Target, an oxidoreductase FAD/NAD(P)-binding domain from mosquitoes (Culicidae): MLQLIREVLKHSDKDKTKLSLIFANQTEDDILLKPELDDLTARYPDQFKLWYTLDRPKPEWTQGKGFVTDEMIKERLFEPSSTSLVLMCGPPPMVNYACIPALEKLGYPTERTFAY

Starting minibinder, 65 residues: QSREEIERAILRRLEEPDVEINVIPNLQPWPGDEESPEERAERVLDFLEFLIEVLEEKAARRAAS

Co-folded model of the target and the binder:
């Protein structure tokens, strides 16, 4: 995988690619790779944005609460455009019945939306 | 589509300069989902590791330039 990624990125080494992530979980303890993801926000603050949302947070939790909504997408993700991508990974019913309709409502191009 | 086909399609889009990548990984249970919690976690982990590799590679190239 890394060799293939290196070959694909060979001509993009001077671009301004940015990521914004909404990572949805039940609890904070469920968040895969949280130390790694938090480290990325610290090392690349201009290129990597991160928002966690939990449907069963502890009382001290200060970030997102609940499921992903069109309001959360509008606030946290990059605006729809011809240069934007949307990558989703999760339960197929959540992707098909919650995320995709919200993205379509907000104007994200279908041909630039991928379910992993 | 296989995972390999999806990854290749994503990588082709990442050849474009100045891409704004919105990512929504989700481990929240959903009624009627056929994946076990373990299968869902494995798939989301693979997805996140793929994205981290992409970002780290772009950052390494910028640091070297």
């Amino acid at each position: 995988m890394l060799q293939l990624i290196r070959e694909v990125l060979k001509h993009s080494d001077k671009d301004k690619t940015k990521l914004s992530l909404i990572f949805a979980n039940q609890t904070e303890d469920d968040i895969l790779l949280k130390p790694e993801l938090d480290d990325l926000t610290a090392r690349y603050p201009d290129q990597f944005k991160l928002w966690y949302t939990l449907d069963r947070p502890k009382p001290e939790w200060t970030q997102g609460k609940g499921f992903v909504t069109d309001e959360m997408i509008k606030e946290r993700l990059f605006e729809p455009s011809s240069t934007s991508l949307v990558l989703m990974c999760g339960p197929p019913p959540m992707v098909n019945y919650a995320c995709i309709p919200a993205l379509e409502k907000l104007g994200y191009p279908t041909e630039r939306t991928f379910a992993y | 589509q296989s995972r390999e086909e999806i990854e290749r399609a994503i990588l082709r889009r990442l050849e474009e300069p100045d891409v704004e990548i919105n990512v929504i990984p989700n481990l929240q249970p959903w009624p009627g989902d056929e994946e076990s919690p373990e299968e869902r976690a494995e798939r989301v982990l693979d997805f996140l590791e793929f994205l981290i590799e992409v970002l780290e590679e772009k950052a390494a190239r910028r640091a070297a330039s």

The site centres on two target strands, Lys18 to Asn25 and Ser84 to Cys89. The binder runs its own strand between them and flanks it with two helices. Nothing here is measured in a laboratory: every structure and outcome is computed. Each round is compared with the reference, the best design so far.

Round 1 makes p.Ile10Leu and p.Ile21Gln. In the first helix, Ile10 touches target Leu87 and Phe114; in the strand, Ile21 touches target Thr17, Leu19 and Leu87. The binder is predicted to hold the target less firmly. Leu10 keeps its partners, but Gln21 loses Leu87, suggesting that an amide suits this oily spot poorly.

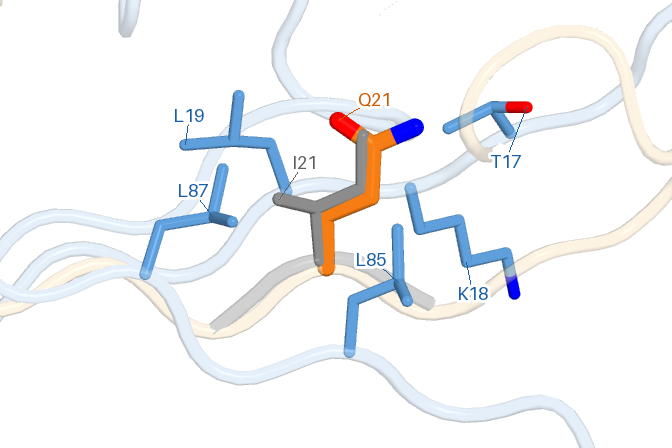
p.Ile21Gln near target Leu19 and Leu87, with the old side chain gray, the new orange and the target blue. Only one of the repeated predictions is pictured each time, with dashes for its possible hydrogen bonds; the text follows the consensus of the predictions, so the two can differ.

Round 2 combines p.Glu20Gln, p.Gln28Leu, p.Glu56Leu and p.Lys58His. Glu20 rests on target Phe78, Gln28 hydrogen-bonds to target backbone, and Glu56 and Lys58 form salt bridges with target Arg43 and Asp15. Predicted binding is preserved, and the reference stays. Gln20 keeps its contacts and His58 hydrogen-bonds to Asp15, while both leucines trade polar bonds for packing, perhaps an even exchange.

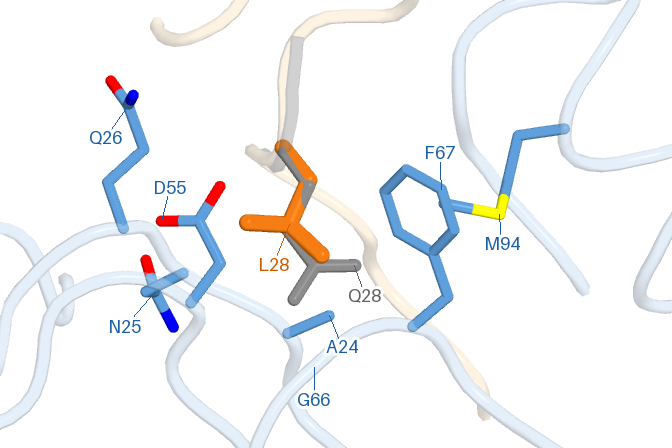
p.Gln28Leu near target Asn25, Gly66 and Phe67.

Round 3 introduces p.Val19Leu, just before the strand, and p.Arg40Thr, in the second helix. The old residues touch target Leu85 and Pro91, respectively. With these in place, the modelled target is engaged better, and both carry forward. Leu19 also reaches target Thr17, and Thr40 adds target Gly90. Either may improve the fit.

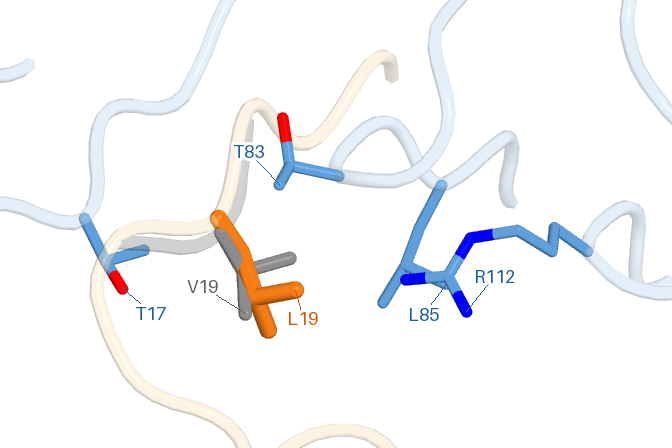
p.Val19Leu near target Thr17 and Leu85.

Round 4 tries p.Glu15Tyr, p.Leu19Arg, p.Leu27Lys and p.Leu55Phe. Glu15 touches target Val8, while the leucines cover target Thr17 and Leu85, Phe23, and Leu40, respectively. The model suggests this binder may well bind less avidly. Phe55 gains neighbours, but Tyr15 only grazes the target, Arg19 loses its packing and Lys27 leaves Phe23. Charges probably serve these hydrophobic patches badly.

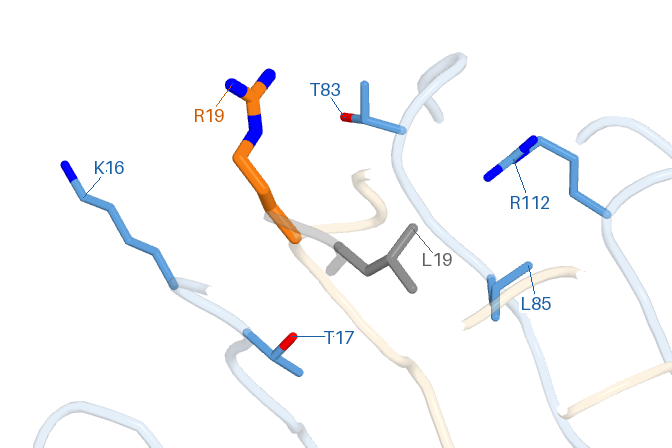
p.Leu19Arg near target Thr17, Leu85 and Arg112.

Round 5 makes p.Leu11Ala, p.Arg13Asn, p.Asp18Pro and p.Glu35Asp. Leu11 meets target Leu4 and Val8, Arg13 lies across target Leu85 and Phe114, Asp18 bonds through its backbone, and Glu35 hardly makes contact. The predicted hold is far less firm. Ala11, Asn13 and Asp35 make little or no contact, and Pro18, lacking an amide hydrogen, loses the backbone bonds. These losses plausibly add up.

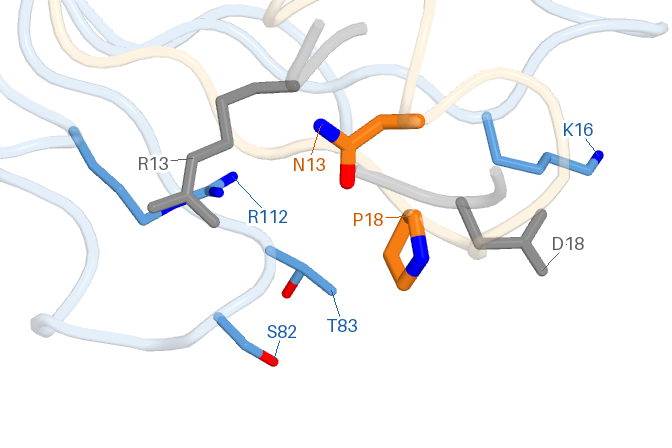
p.Arg13Asn and p.Asp18Pro near target Lys16 and Arg112, with the old binder overlaid on the new pose.

Round 6 brings p.Glu16Arg, p.Leu19His, p.Arg43Met and p.Lys58Leu. Glu16 and Lys58 pair with target Arg112 and Asp15, Leu19 covers target Leu85, and Arg43 hydrogen-bonds to the backbone of target Gly90 and Tyr116. Computed binding is greatly diminished. All those interactions disappear, and Arg16 may also be repelled by target Arg112.

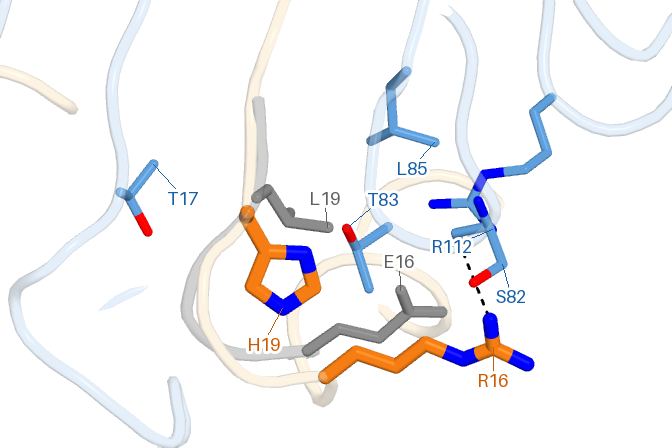
p.Leu19His and p.Glu16Arg near target Thr17, Leu85 and Arg112.

Round 7 tests p.Ile6Thr, p.Ile21Val, p.Asn26Ser and p.Leu27Asn. These positions touch target Tyr116, Leu87, Met94 and Phe23, respectively. The target is predicted to be engaged about as well as by the reference, which stays. Thr6 and Asn27 give up packing, but Val21 retains Leu87, unlike the earlier glutamine, and Ser26 retains Met94. Intact backbone pairing may explain the tolerance.

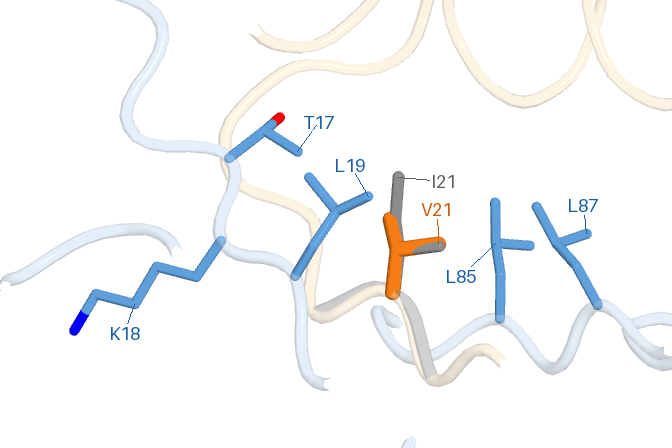
p.Ile21Val near target Leu19, Leu85 and Leu87.

Round 8 pairs p.Pro25Ala with p.Trp30Met. The strand's Pro25 touches target Leu21 and Phe23, and the loop's Trp30 touches target Pro93 and Met94. In the model, the binder may well bind just as before, so neither is adopted. Ala25 supplies the amide hydrogen that proline lacks and bonds to target Ile22, perhaps offsetting its loss of Leu21. Met30 covers much the same patch as tryptophan.

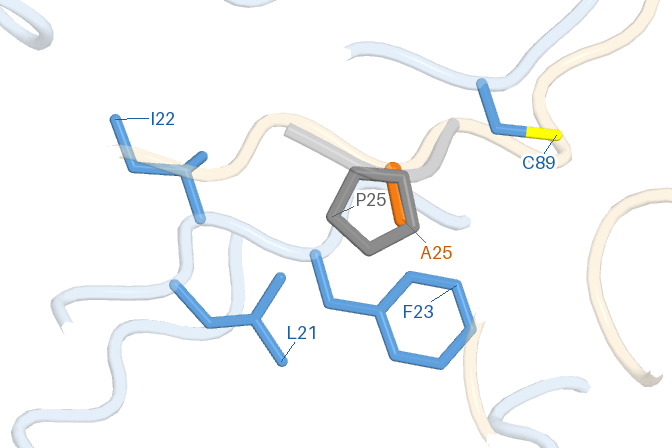
p.Pro25Ala near target Leu21, Ile22 and Phe23.

Round 9 makes p.Leu48Trp and p.Glu49Ser in the second helix. Leu48 sits against target Phe23, Leu32 and Leu33, which Glu49 just brushes at Leu33. The binder is expected to hold less firmly. Ser49 has no stable partner, and Trp48 shifts to target Leu21 and Leu37, possibly too bulky for the leucine's place.

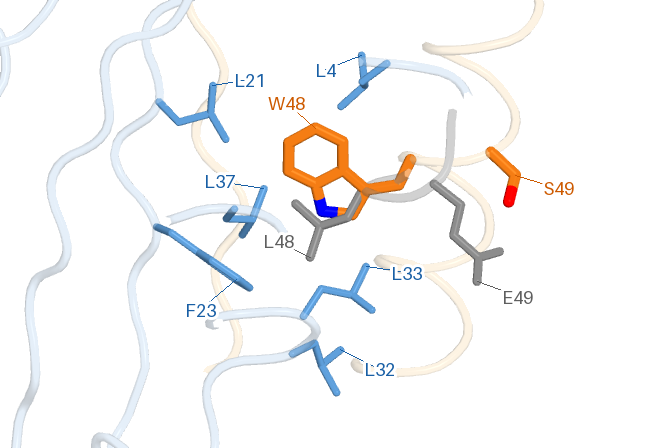
p.Leu48Trp and p.Glu49Ser near target Phe23, Leu33 and Leu37.

Round 10 combines p.Leu11Thr, p.Glu16Trp, p.Gln28Leu and p.Glu53Arg. Leu11 and Glu53 touch the target's N-terminal stretch, Glu16 pairs with target Arg112, and Gln28 bonds to target backbone. Predicted binding is diminished. Thr11 and Arg53 lose contact, Trp16 forfeits the salt bridge, and Leu28 again swaps bonds for packing. Since Leu28 was tolerated earlier, positions 11 and 16 are likelier causes.

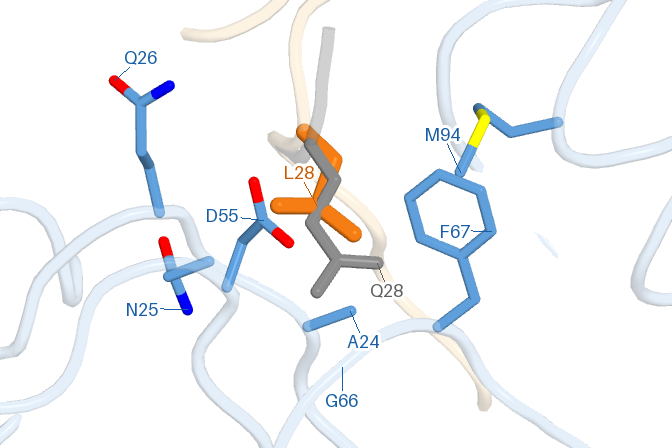
p.Gln28Leu near target Gln26, Phe67 and Met94.

Round 11 tries p.Val23Ile and p.Arg61Ile. Val23 faces target Leu21, and Arg61 hydrogen-bonds to the backbone of target Arg6, Leu9 and Lys10. The modelled target is engaged worse than by the reference. Ile23 keeps the same contacts, while Ile61 has no lasting ones. The lost bonds, or crowding at position 23, could be responsible.

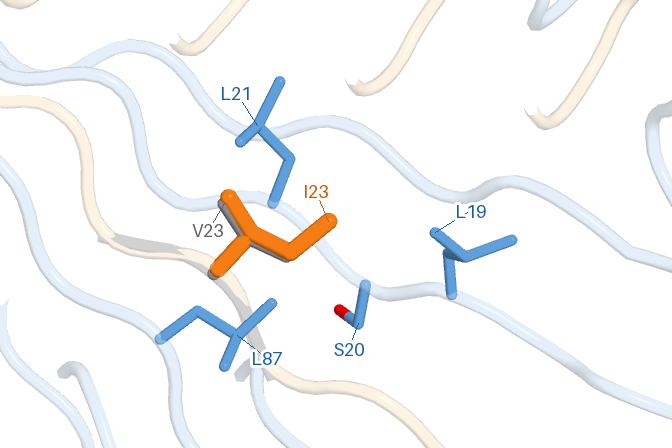
p.Val23Ile near target Leu19, Leu21 and Leu87.

Round 12 makes p.Ile21Val, p.Pro25Ala, p.Asn26Ser and p.Asp33Ser, at positions touching target Leu87, Phe23, Met94 and Pro93, respectively. By prediction, the binder may well bind more avidly, and it becomes the reference. Those contacts persist, and Ala25 again bonds to target Ile22. Smaller side chains may let the strand settle, though the first three changes all appeared in neutral rounds and none can be credited alone.

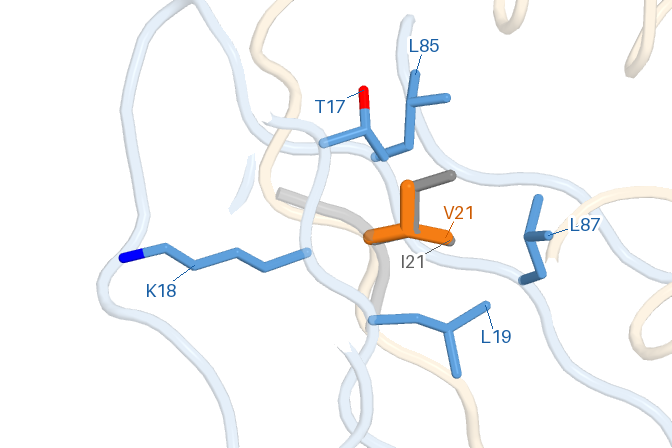
p.Ile21Val near target Thr17, Leu19 and Leu87.

Round 13 brings p.Glu7Asp, p.Asn22Gln, p.Ser26Glu and p.Phe47Trp. Glu7 bonds to target Tyr116, Asn22's side chain to the backbone of target Phe78 and Leu85; Ser26 touches target Met94, and Phe47 covers target Leu87 to Cys89. The computed hold is much less firm. Asp7 keeps its bond and Glu26 adds packing, but Trp47 loses target Met88 and Gln22 loses both side-chain bonds. Glutamine may simply be too long there.

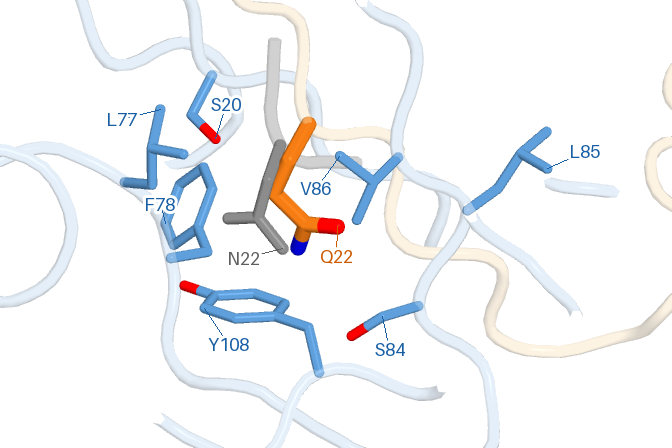
p.Asn22Gln near target Leu77, Phe78 and Leu85.

Round 14 pairs p.Glu35Lys with p.Asp46Tyr. Glu35 rests on target Pro92, and Asp46 skims target Tyr116. Predicted binding is sharply diminished. Lys35 still meets Pro92 and Tyr46 now lies against Tyr116. Although some first-helix contacts shift, the contacts do not explain so large a drop.

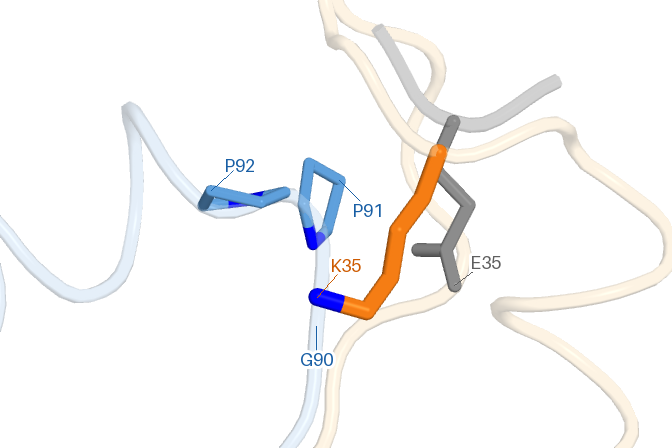
p.Glu35Lys near target Gly90, Pro91 and Pro92.

Round 15 tests p.Ala9Arg, p.Arg13Ile, p.Val23Ala and p.Ile52Met. Ala9 grazes target Phe114, Arg13 lies on it close to target Arg112, Val23 touches target Leu19 and Leu21, and Ile52 meets target Leu37 and Leu40. The target is predicted to be engaged better, and all four carry forward. Ile13 keeps the packing without the like charge, while Arg9 takes over its predecessor's bond to the backbone of target Glu111. Ala23 and Met52 alter little, so relieved repulsion is a plausible explanation.

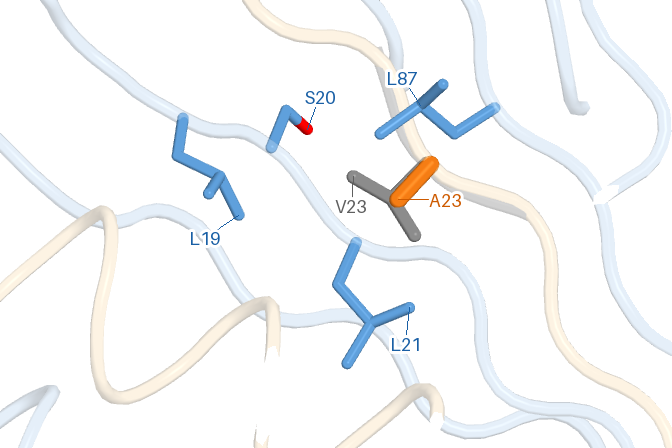
p.Val23Ala near target Leu19, Ser20 and Leu21.

Round 16 makes p.Leu14Asp, p.Ala23Tyr, p.Arg43Trp and p.Arg61Lys. The old residues touch target Leu85, Leu21, Cys89 and Ser12, respectively, and Arg43 also bonds to target Gly90. The model suggests the binder may well bind far less avidly. Asp14 leaves Leu85 and lies near the like charge of target Asp13, Trp43 loses the bond, and Lys61 moves to target Asp15. Tyr23 gains neighbours but may crowd the strand.

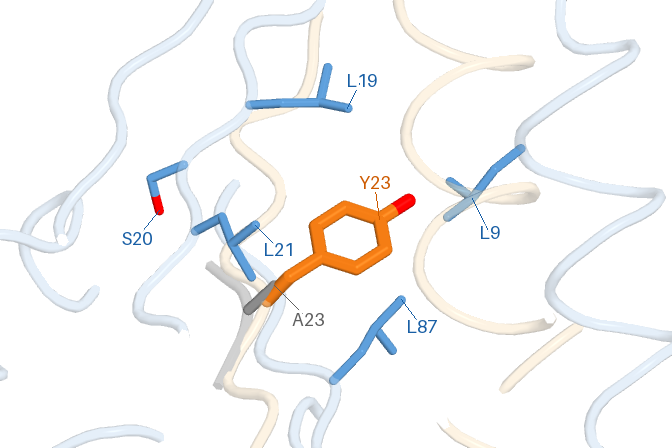
p.Ala23Tyr near target Leu19, Leu21 and Leu87.

Round 17 combines p.Trp30Met, p.Ser33Asp, p.Leu45Ala and p.Glu53Arg. Trp30 and Ser33 meet target Pro93, Leu45 meets target Leu33, and Glu53 has no regular partner. The predicted hold is about as firm, and the reference stays. Met30 and Asp33 retain Pro93, Ala45 nearly loses contact, and Arg53 remains unpaired. These positions seem forgiving.

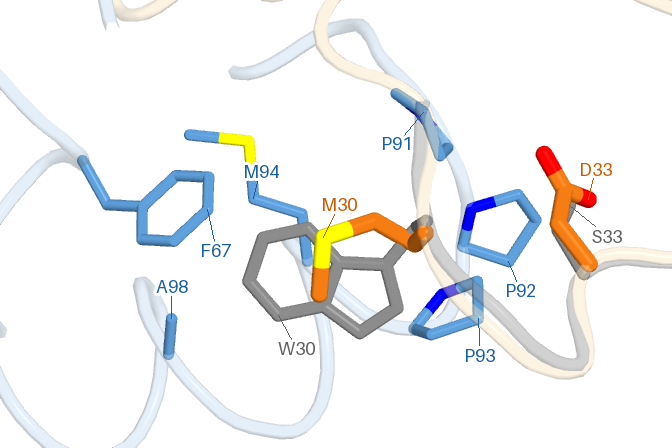
p.Trp30Met and p.Ser33Asp near target Pro91, Pro93 and Met94.

The best design comes from round 15 and includes the changes of rounds 3 and 12. Its interface is confidently modelled, and its predicted binding is far better than the start's: QSREEIERRILRILEEPDLEVNAIASLQPWPGSEESPEETAERVLDFLEFLMEVLEEKAARRAAS

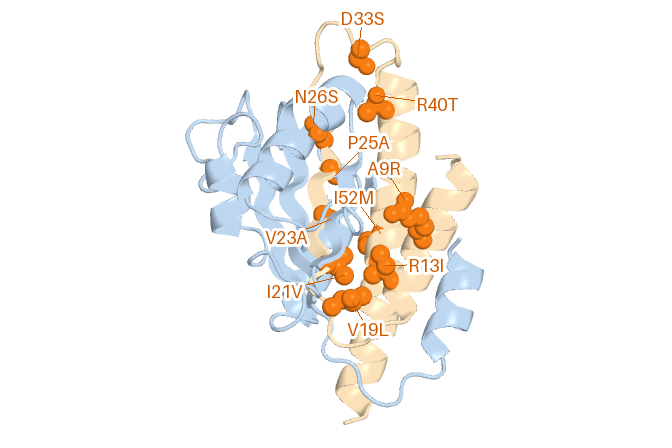
The final complex, target pale blue and binder pale orange, with side chains that differ from the start as orange spheres.

The predictions favor a binder strand, positions 20 to 26, that pairs with both target strands. It works best here with small residues at 21, 23, 25 and 26, and with Asn22 bonding to target backbone. Around it, they favor aliphatic residues at binder positions 10, 13, 14 and 19 over target Leu85, Leu87 and Phe114, with Phe47 against target Leu87 to Cys89 and Leu48 against target Phe23. Binder Glu16 complements target Arg112, and binder Arg43 bonds to target Gly90.

Since changes came in groups, the cautions are inferences. The predictions disfavor polar or charged residues at binder positions 14, 19 and 21, proline at 18, bulky aromatics at 23, 43 and 48, positive charge beside target Arg112, and replacing binder Glu35 and Asp46 together with lysine and tyrosine.